Side-chain swaps in a nanobody against an Actinomycetes DUF1440 domain-containing protein

Target sequence: MGVRRARRRVAGAMLSSILRGMAAGAAGTTALNAVTYLDMVWRGRPASSTPEKTVETLSEKTGLPVPGDEQQRGNRVSGLGPLMGLLTGVCVGAGYGALRGLGWRPSVPVAGLVTGVAAMAGSSAPMTLLGITDPREWSAADWASDIVPHLAYGLVTAGTYAATTS

Starting nanobody, numbered sequentially along the chain: QVQLQESGGGLVQAGGSLRLSCAASGRTRSIYAMAWFRQTPGKEREFVAAIEWIGGRTLYADSVKGRLTISRGNAKNTVSLQMNVLKPDDTAVYYCAAIREGPYYEYAYWGQGTQVTVSS

The predicted pose of the binder on its target:
């Protein structure tokens, strides 16, 4: 049997694992958003502006302006911010799918913790580097408010992935 | 870290107007919203008005609606409180405050305060 056929089957299996990971990450992102919206309802707190600030800060630092007049730019920034959040959740899921395709098979709780931590780092690290937040100033309430939604992300991502493979 | 500095306080006759200003410096990207509070001796600080940094949505205490207006200032990283039809009851120390960007959202930064005195 040809080496080229074996490589196509390995590549197809890897692609399948990544696509399952992306779908699982989308489900996890839905869970993260649900927890966040429930928190807004429960505490009466505002929606975060960190996604929009990230877009604006990156635009400033890269010299690539968001096009349009002032209203169009504001609307475009308001859309780009959430889109970055969706992309982050899907990409973490894709990364988990790739690790599964390479043979890593953790339990659902371990996978949930790993993907949750990855998603939390994927959002907080860029914001910290851009000067939008500083975890050294975070209270215990700040940490809990960040950890809980990302734990929900991770558990749903891991659980969804497991469901696609059974 | 964010530092806040108020200005524009002073003595004004009842019915008059005054404009307060607050300048933010330091890590200003971490500001979610800016607000004004006021305090009279022997009482707790009272919320007056707030403005969100992104989008500019405003919120006012019922006691000041229609007389006080919060807006972004002319200078970068500033907010203003336009105070019209001032009453002796408006006499207080006015504090600028800022809500730090989440995840928790609380007033993390405070100015030193500026005295507003409304004479009858």

All structures and binding effects here are computed predictions, not measurements.

1. Problem: In the binder's CDR3, Y104 touches target R43, A141 and D142, while Y105 lies against target R45, P46 and S48. Is this binder improved by Y104P/Y105S? Solution: It appears not; predicted binding worsens. No reliable pose emerges, and neither swap can be blamed alone. The starting design remains the current lead.

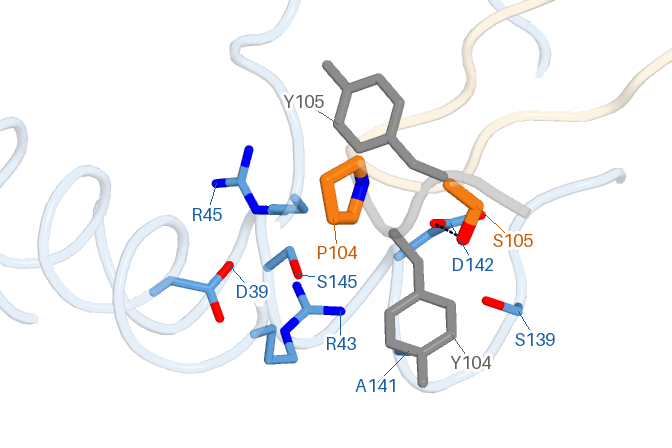
Y104P/Y105S near target R43, R45 and D142, with old side chains gray, new ones orange and target residues blue. The close-ups each come from a single predicted structure, whose polar contacts are dashed; the text follows the consensus of the predictions, so the two can differ.

2. Problem: Binder Y104 rests on target R43, A141 and D142. With Y104N alone, does the binder hold on any differently? Solution: Not really; the prediction is much the same, and the swap is dropped. Asparagine hydrogen-bonds to target R43, perhaps offsetting the lost ring and binder P103's lost contact with target W138 and D146.

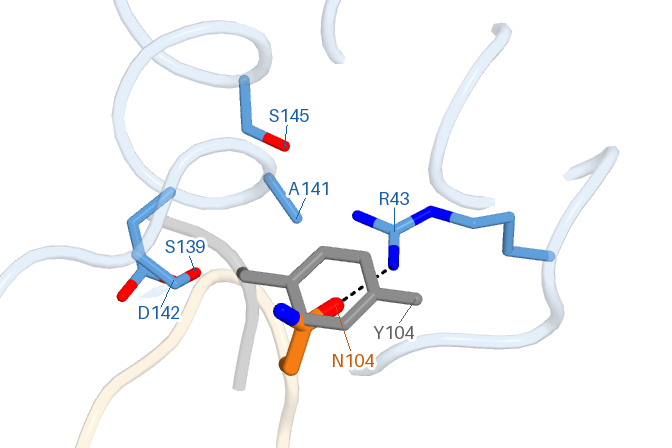
Y104N beside target R43, A141 and D142.

3. Problem: In CDR1, binder Y32 touches target P46 and S49 and hydrogen-bonds to the backbone of A47. Is the Y32R mutant an improvement over the current lead? Solution: No, it is predicted to be on par, and Y32 stays. Arginine preserves the target A47 and S49 contacts, which may suffice even though binder I54 and Y105 lose some of theirs.

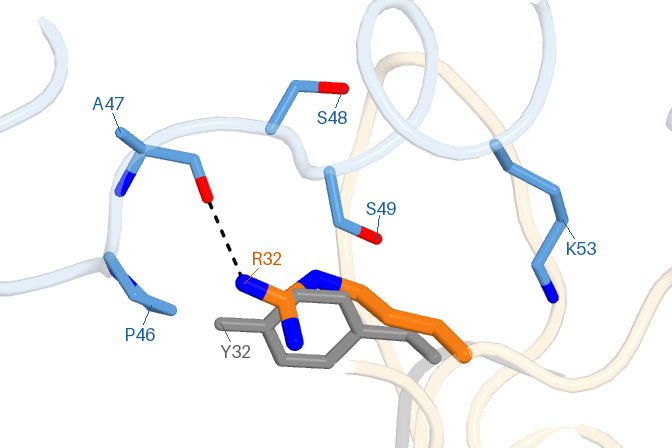
Y32R beside target P46, A47 and S49.

4. Problem: Binder E101, in CDR3, hydrogen-bonds to target S48, S49 and T50 and forms a salt bridge with K53. How would E101R change the interaction? Solution: It is expected to weaken it. The mutant cannot be placed reliably, but a positive charge facing target K53 plausibly turns attraction into repulsion.

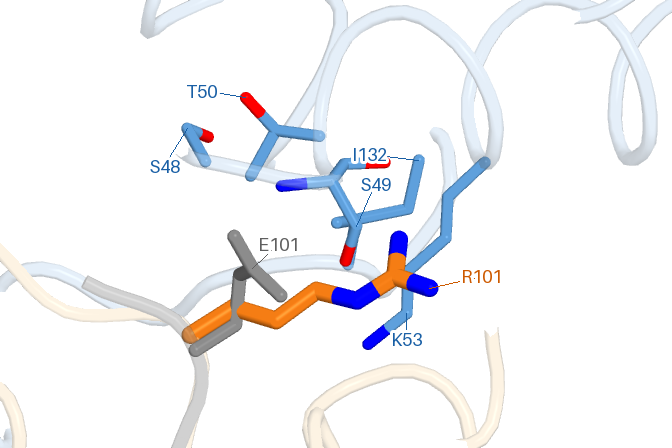
E101R laid onto the earlier pose, near target S48, S49, T50 and K53.

5. Problem: In CDR1, binder R29 pairs with target E60 and contacts K53, T57 and I132, while binder S30 only grazes the target. Does R29G/S30R improve the binder? Solution: Apparently not; computed binding worsens. With no trustworthy pose, losing the salt bridge is only a possible cause, inseparable from glycine's flexibility or the new arginine's bulk.

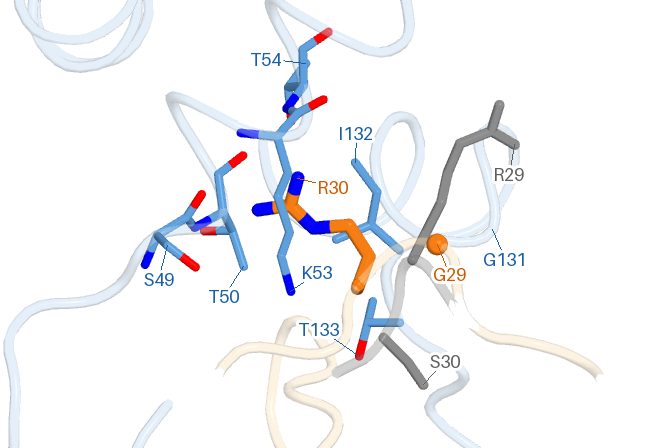
R29G/S30R laid onto the earlier pose, near target K53, G131 and I132.

6. Problem: Binder I54, in CDR2, leans on target S49 and K53; binder Y105 covers target R45 and P46 and hydrogen-bonds to S48. If we swap in I54L/Y105P, does the hold change? Solution: Yes, it is predicted to hold better and becomes the current lead. L54 meets target E52, P105 meets target P46, and the backbones of binder G102 and P103 gain hydrogen bonds to target S48 and R45, respectively. Proline may set CDR3 in a useful shape, though either swap could be responsible.

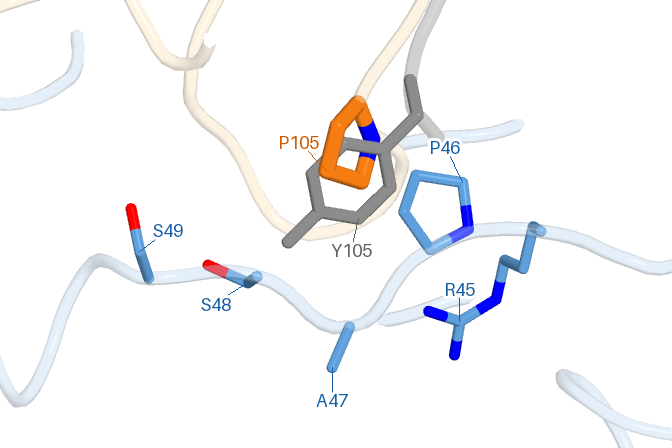
Y105P beside target R45, P46 and S48.

7. Problem: Binder Y104 now lies against target R43, R45, A141 and D142. Is the Y104S mutant an improvement over the current lead? Solution: Yes, a predicted improvement, and it is carried forward. Serine hydrogen-bonds to target R43 while keeping the A141 contact and the backbone bond to D142. Asparagine also reaches R43 but only ties in the starting design, so small size and hydrogen bonding may matter together.

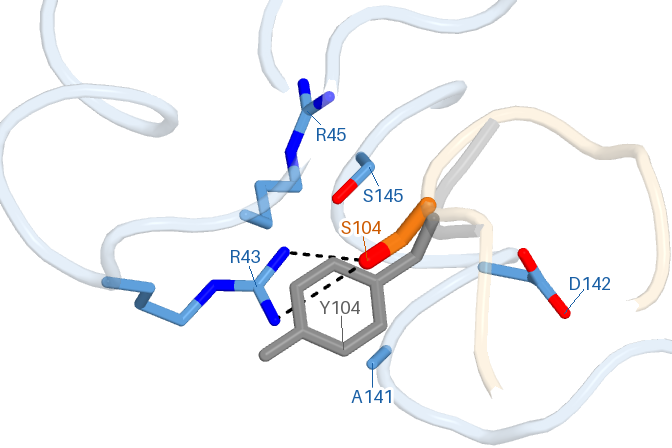
Y104S among target R43, A141 and D142.

8. Problem: Binder R29 and E101 form salt bridges with target E60 and K53, respectively. How would R29E/E101H change the interaction? Solution: It would weaken it, by prediction. E29 touches only target G131; H101 sits against target S49, T50, K53 and I132 but lacks the hydrogen bonds to S48 and S49. Both salt bridges vanish, a likely cost that cannot be divided between the swaps.

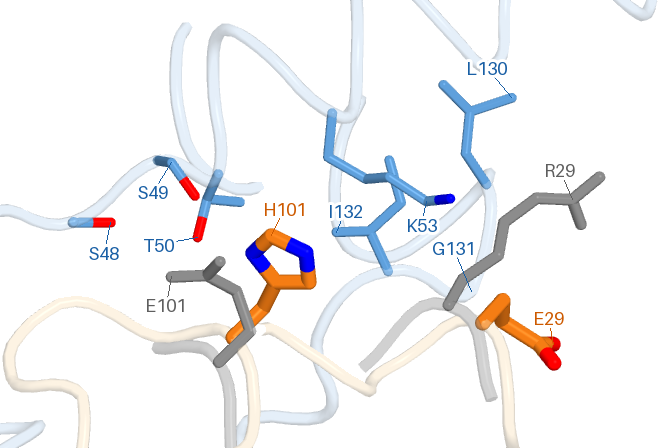
R29E/E101H near target S49, K53 and G131.

9. Problem: In CDR3, binder P103 nestles against target W138, D142, S145 and D146. Is the binder improved by P103T? Solution: It appears not; predicted binding worsens sharply. Threonine hydrogen-bonds to target D142 and S145 but leaves W138 and D146, and binder Y32 and E101 lose hydrogen bonds. The new polar contacts seem a poor trade for proline's fit and rigidity.

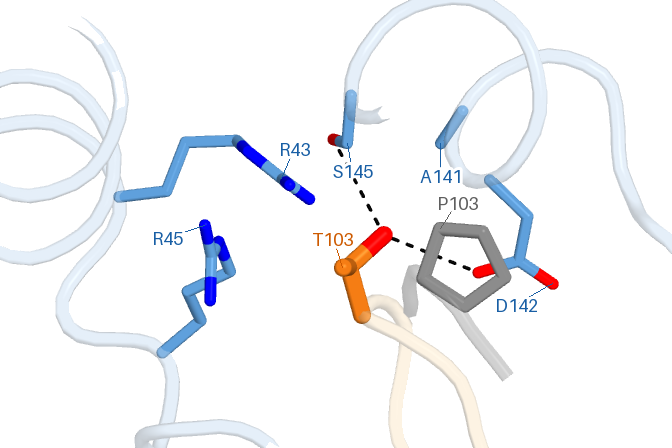
P103T near target R45, D142 and S145, with the old binder laid onto the new pose.

10. Problem: Binder S104 hydrogen-bonds to target R43 and touches A141. With S104A, does the binder hold on differently? Solution: Yes, it is predicted to lose hold. Alanine keeps the backbone bond to target D142 and touches R45, but gives up R43 and A141. This suggests that smallness is not enough without serine's hydroxyl.

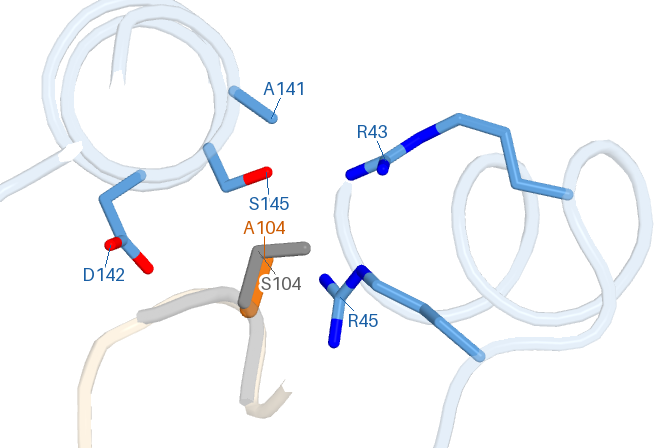
S104A beside target R43, R45 and D142.

11. Problem: Binder S104 meets target R43 and A141 and bonds through its backbone to D142. Is the S104G mutant an improvement over the current lead? Solution: No, it is a large predicted step backward. Only the D142 bond survives here, and binder P103 loses its backbone bond to target R45. Glycine may add loop flexibility to the cost of the missing hydroxyl.

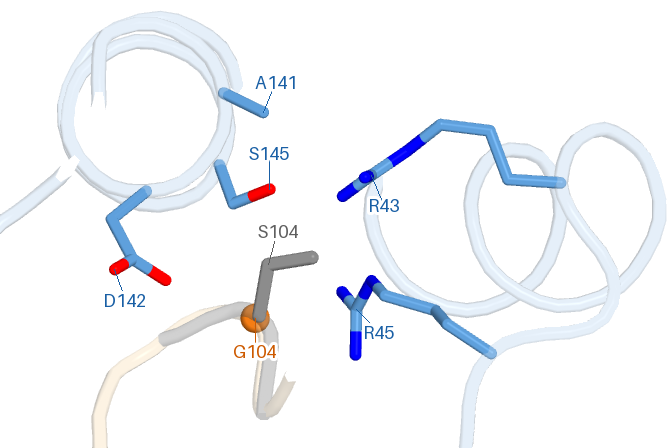
S104G beside target R43, A141 and D142.

12. Problem: Binder E101 hydrogen-bonds to target S48 and S49 and pairs with K53. How would E101Y change the interaction? Solution: It would weaken the modelled interaction. Tyrosine lies against target S49, T50, K53 and I132 and keeps a backbone bond to T133. That contact apparently cannot replace glutamate's charge and its bonds to the two serines.

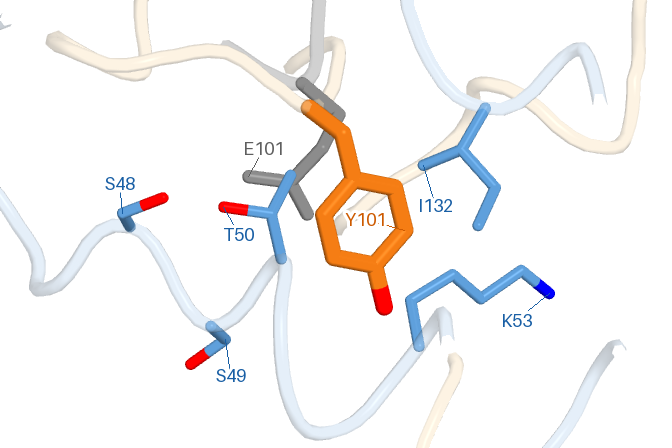
E101Y among target S49, T50, K53 and I132.

13. Problem: Binder S104 bonds to target R43, and binder P105 rests on target P46, A47 and S48. Is the binder improved by S104I/P105Y? Solution: It appears not; computed binding is far worse. I104 touches target A141 and D142 but has no hydroxyl for R43, while Y105 touches target R45 and P46. Lost hydrogen bonding and lost loop stiffness may both contribute.

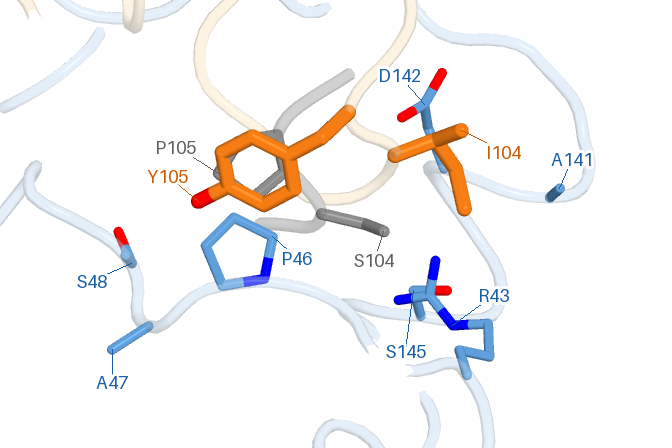
S104I/P105Y near target R43, P46, A141 and D142.

14. Problem: Binder Y32 still touches target P46 and S49 and bonds to the A47 backbone. If we swap in Y32H, does the hold change? Solution: Yes, the mutant is predicted to hold better and becomes the current lead. Histidine stays on target P46 and hydrogen-bonds to S49, while binder R27 gains a bond to the target T133 backbone. A compact polar ring may suit this loop better than tyrosine or arginine, which both bond to A47 instead.

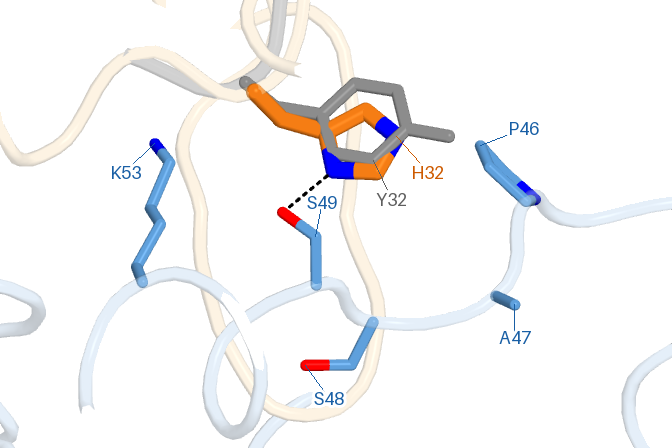
Y32H beside target P46, A47 and S49.

15. Problem: In CDR3, binder R100 forms a salt bridge with target D142 and hydrogen-bonds to the backbone of E137. Is R100L an improvement over the current lead? Solution: No, predicted binding falls a long way. Leucine finds no lasting contact with the target, probably because this acidic patch calls for arginine's reach and positive charge.

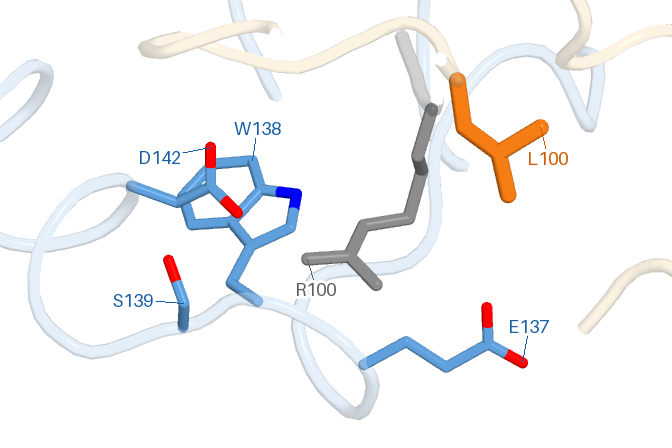
R100L near target E137 and D142.

16. Problem: Binder P105 sits along target P46, A47 and S48. How would P105D change the interaction? Solution: It is expected to weaken it greatly. No dependable pose is available to explain why. Aspartate may loosen the loop or bring an unwelcome charge near target D142.

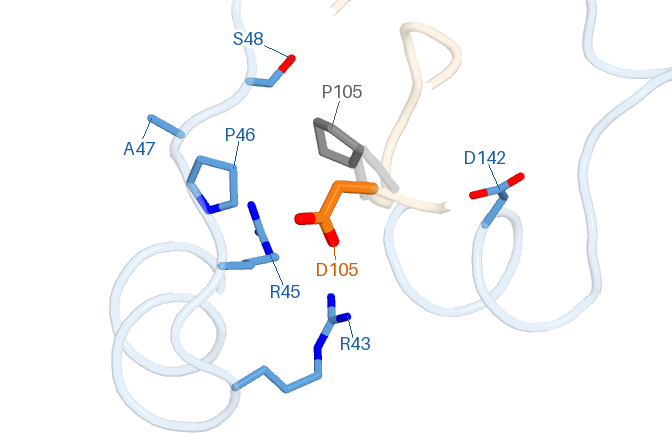
P105D near target P46, A47, S48 and D142.

17. Problem: Binder S30 now hydrogen-bonds to the backbone of target I132. Is the binder improved by S30L? Solution: It appears not; predicted binding is about the same, so S30 stays. Leucine touches target T133 instead. Binder Q1 gains contacts while binder R27 and H32 lose some, so the changes may cancel.

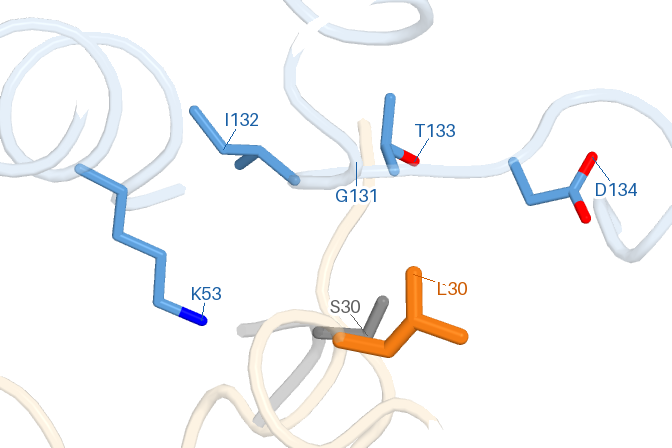
S30L beside target I132 and T133.

18. Problem: Binder E101 bonds to target S48, S49 and K53, and binder S104 to target R43. With E101I/S104Y, does the binder hold on differently? Solution: Yes, its predicted hold is far weaker. I101 touches target T50, K53 and I132, and Y104 spreads over target R43, R45, A141 and D142, but those polar bonds are gone. Both swaps probably cost something, given the single mutants at these positions.

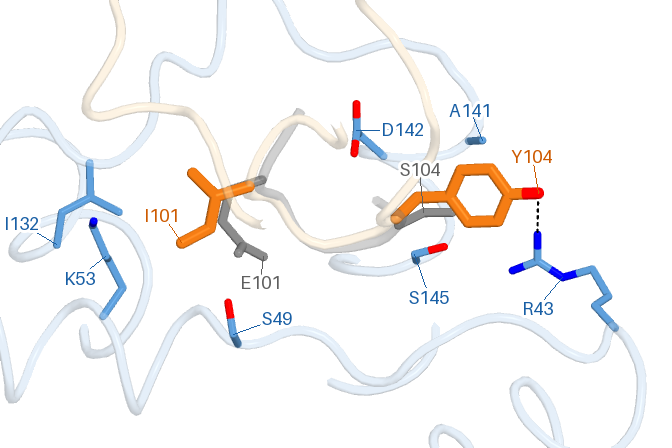
E101I/S104Y near target R43, K53, I132 and D142.

The best design overall carries Y32H/I54L/Y104S/Y105P and is predicted to bind far better than the start: QVQLQESGGGLVQAGGSLRLSCAASGRTRSIHAMAWFRQTPGKEREFVAAIEWLGGRTLYADSVKGRLTISRGNAKNTVSLQMNVLKPDDTAVYYCAAIREGPSPEYAYWGQGTQVTVSS

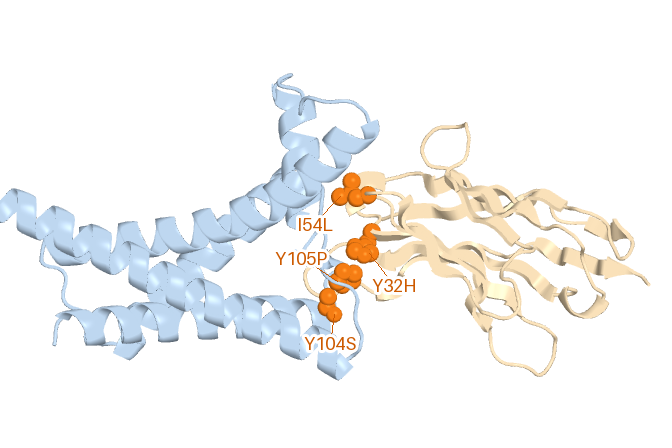
The final complex, with the target pale blue, the binder pale orange and side chains that differ from the start as orange spheres.

What, then, does this target want from a binder? The predictions favor a CDR3 that matches its charges: R100 for target E137 and D142, and E101 for target K53 and the serines S48 and S49. They favor proline at binder 103, against target W138 and the adjoining helix, and a small hydrogen-bonding serine at 104, facing target R43. Proline at binder 105 appears to suit the target's P46 to S48 loop, although its gain comes jointly with leucine at binder 54.

In CDR1, the predictions favor histidine at 32 and accept serine or leucine at 30. Binder R29 seems worth keeping opposite target E60, though it is only replaced in double mutants. They disfavor removing the charges at binder 100 and 101, stripping 104 down to alanine or glycine, and trading the prolines for threonine at 103 or aspartate at 105.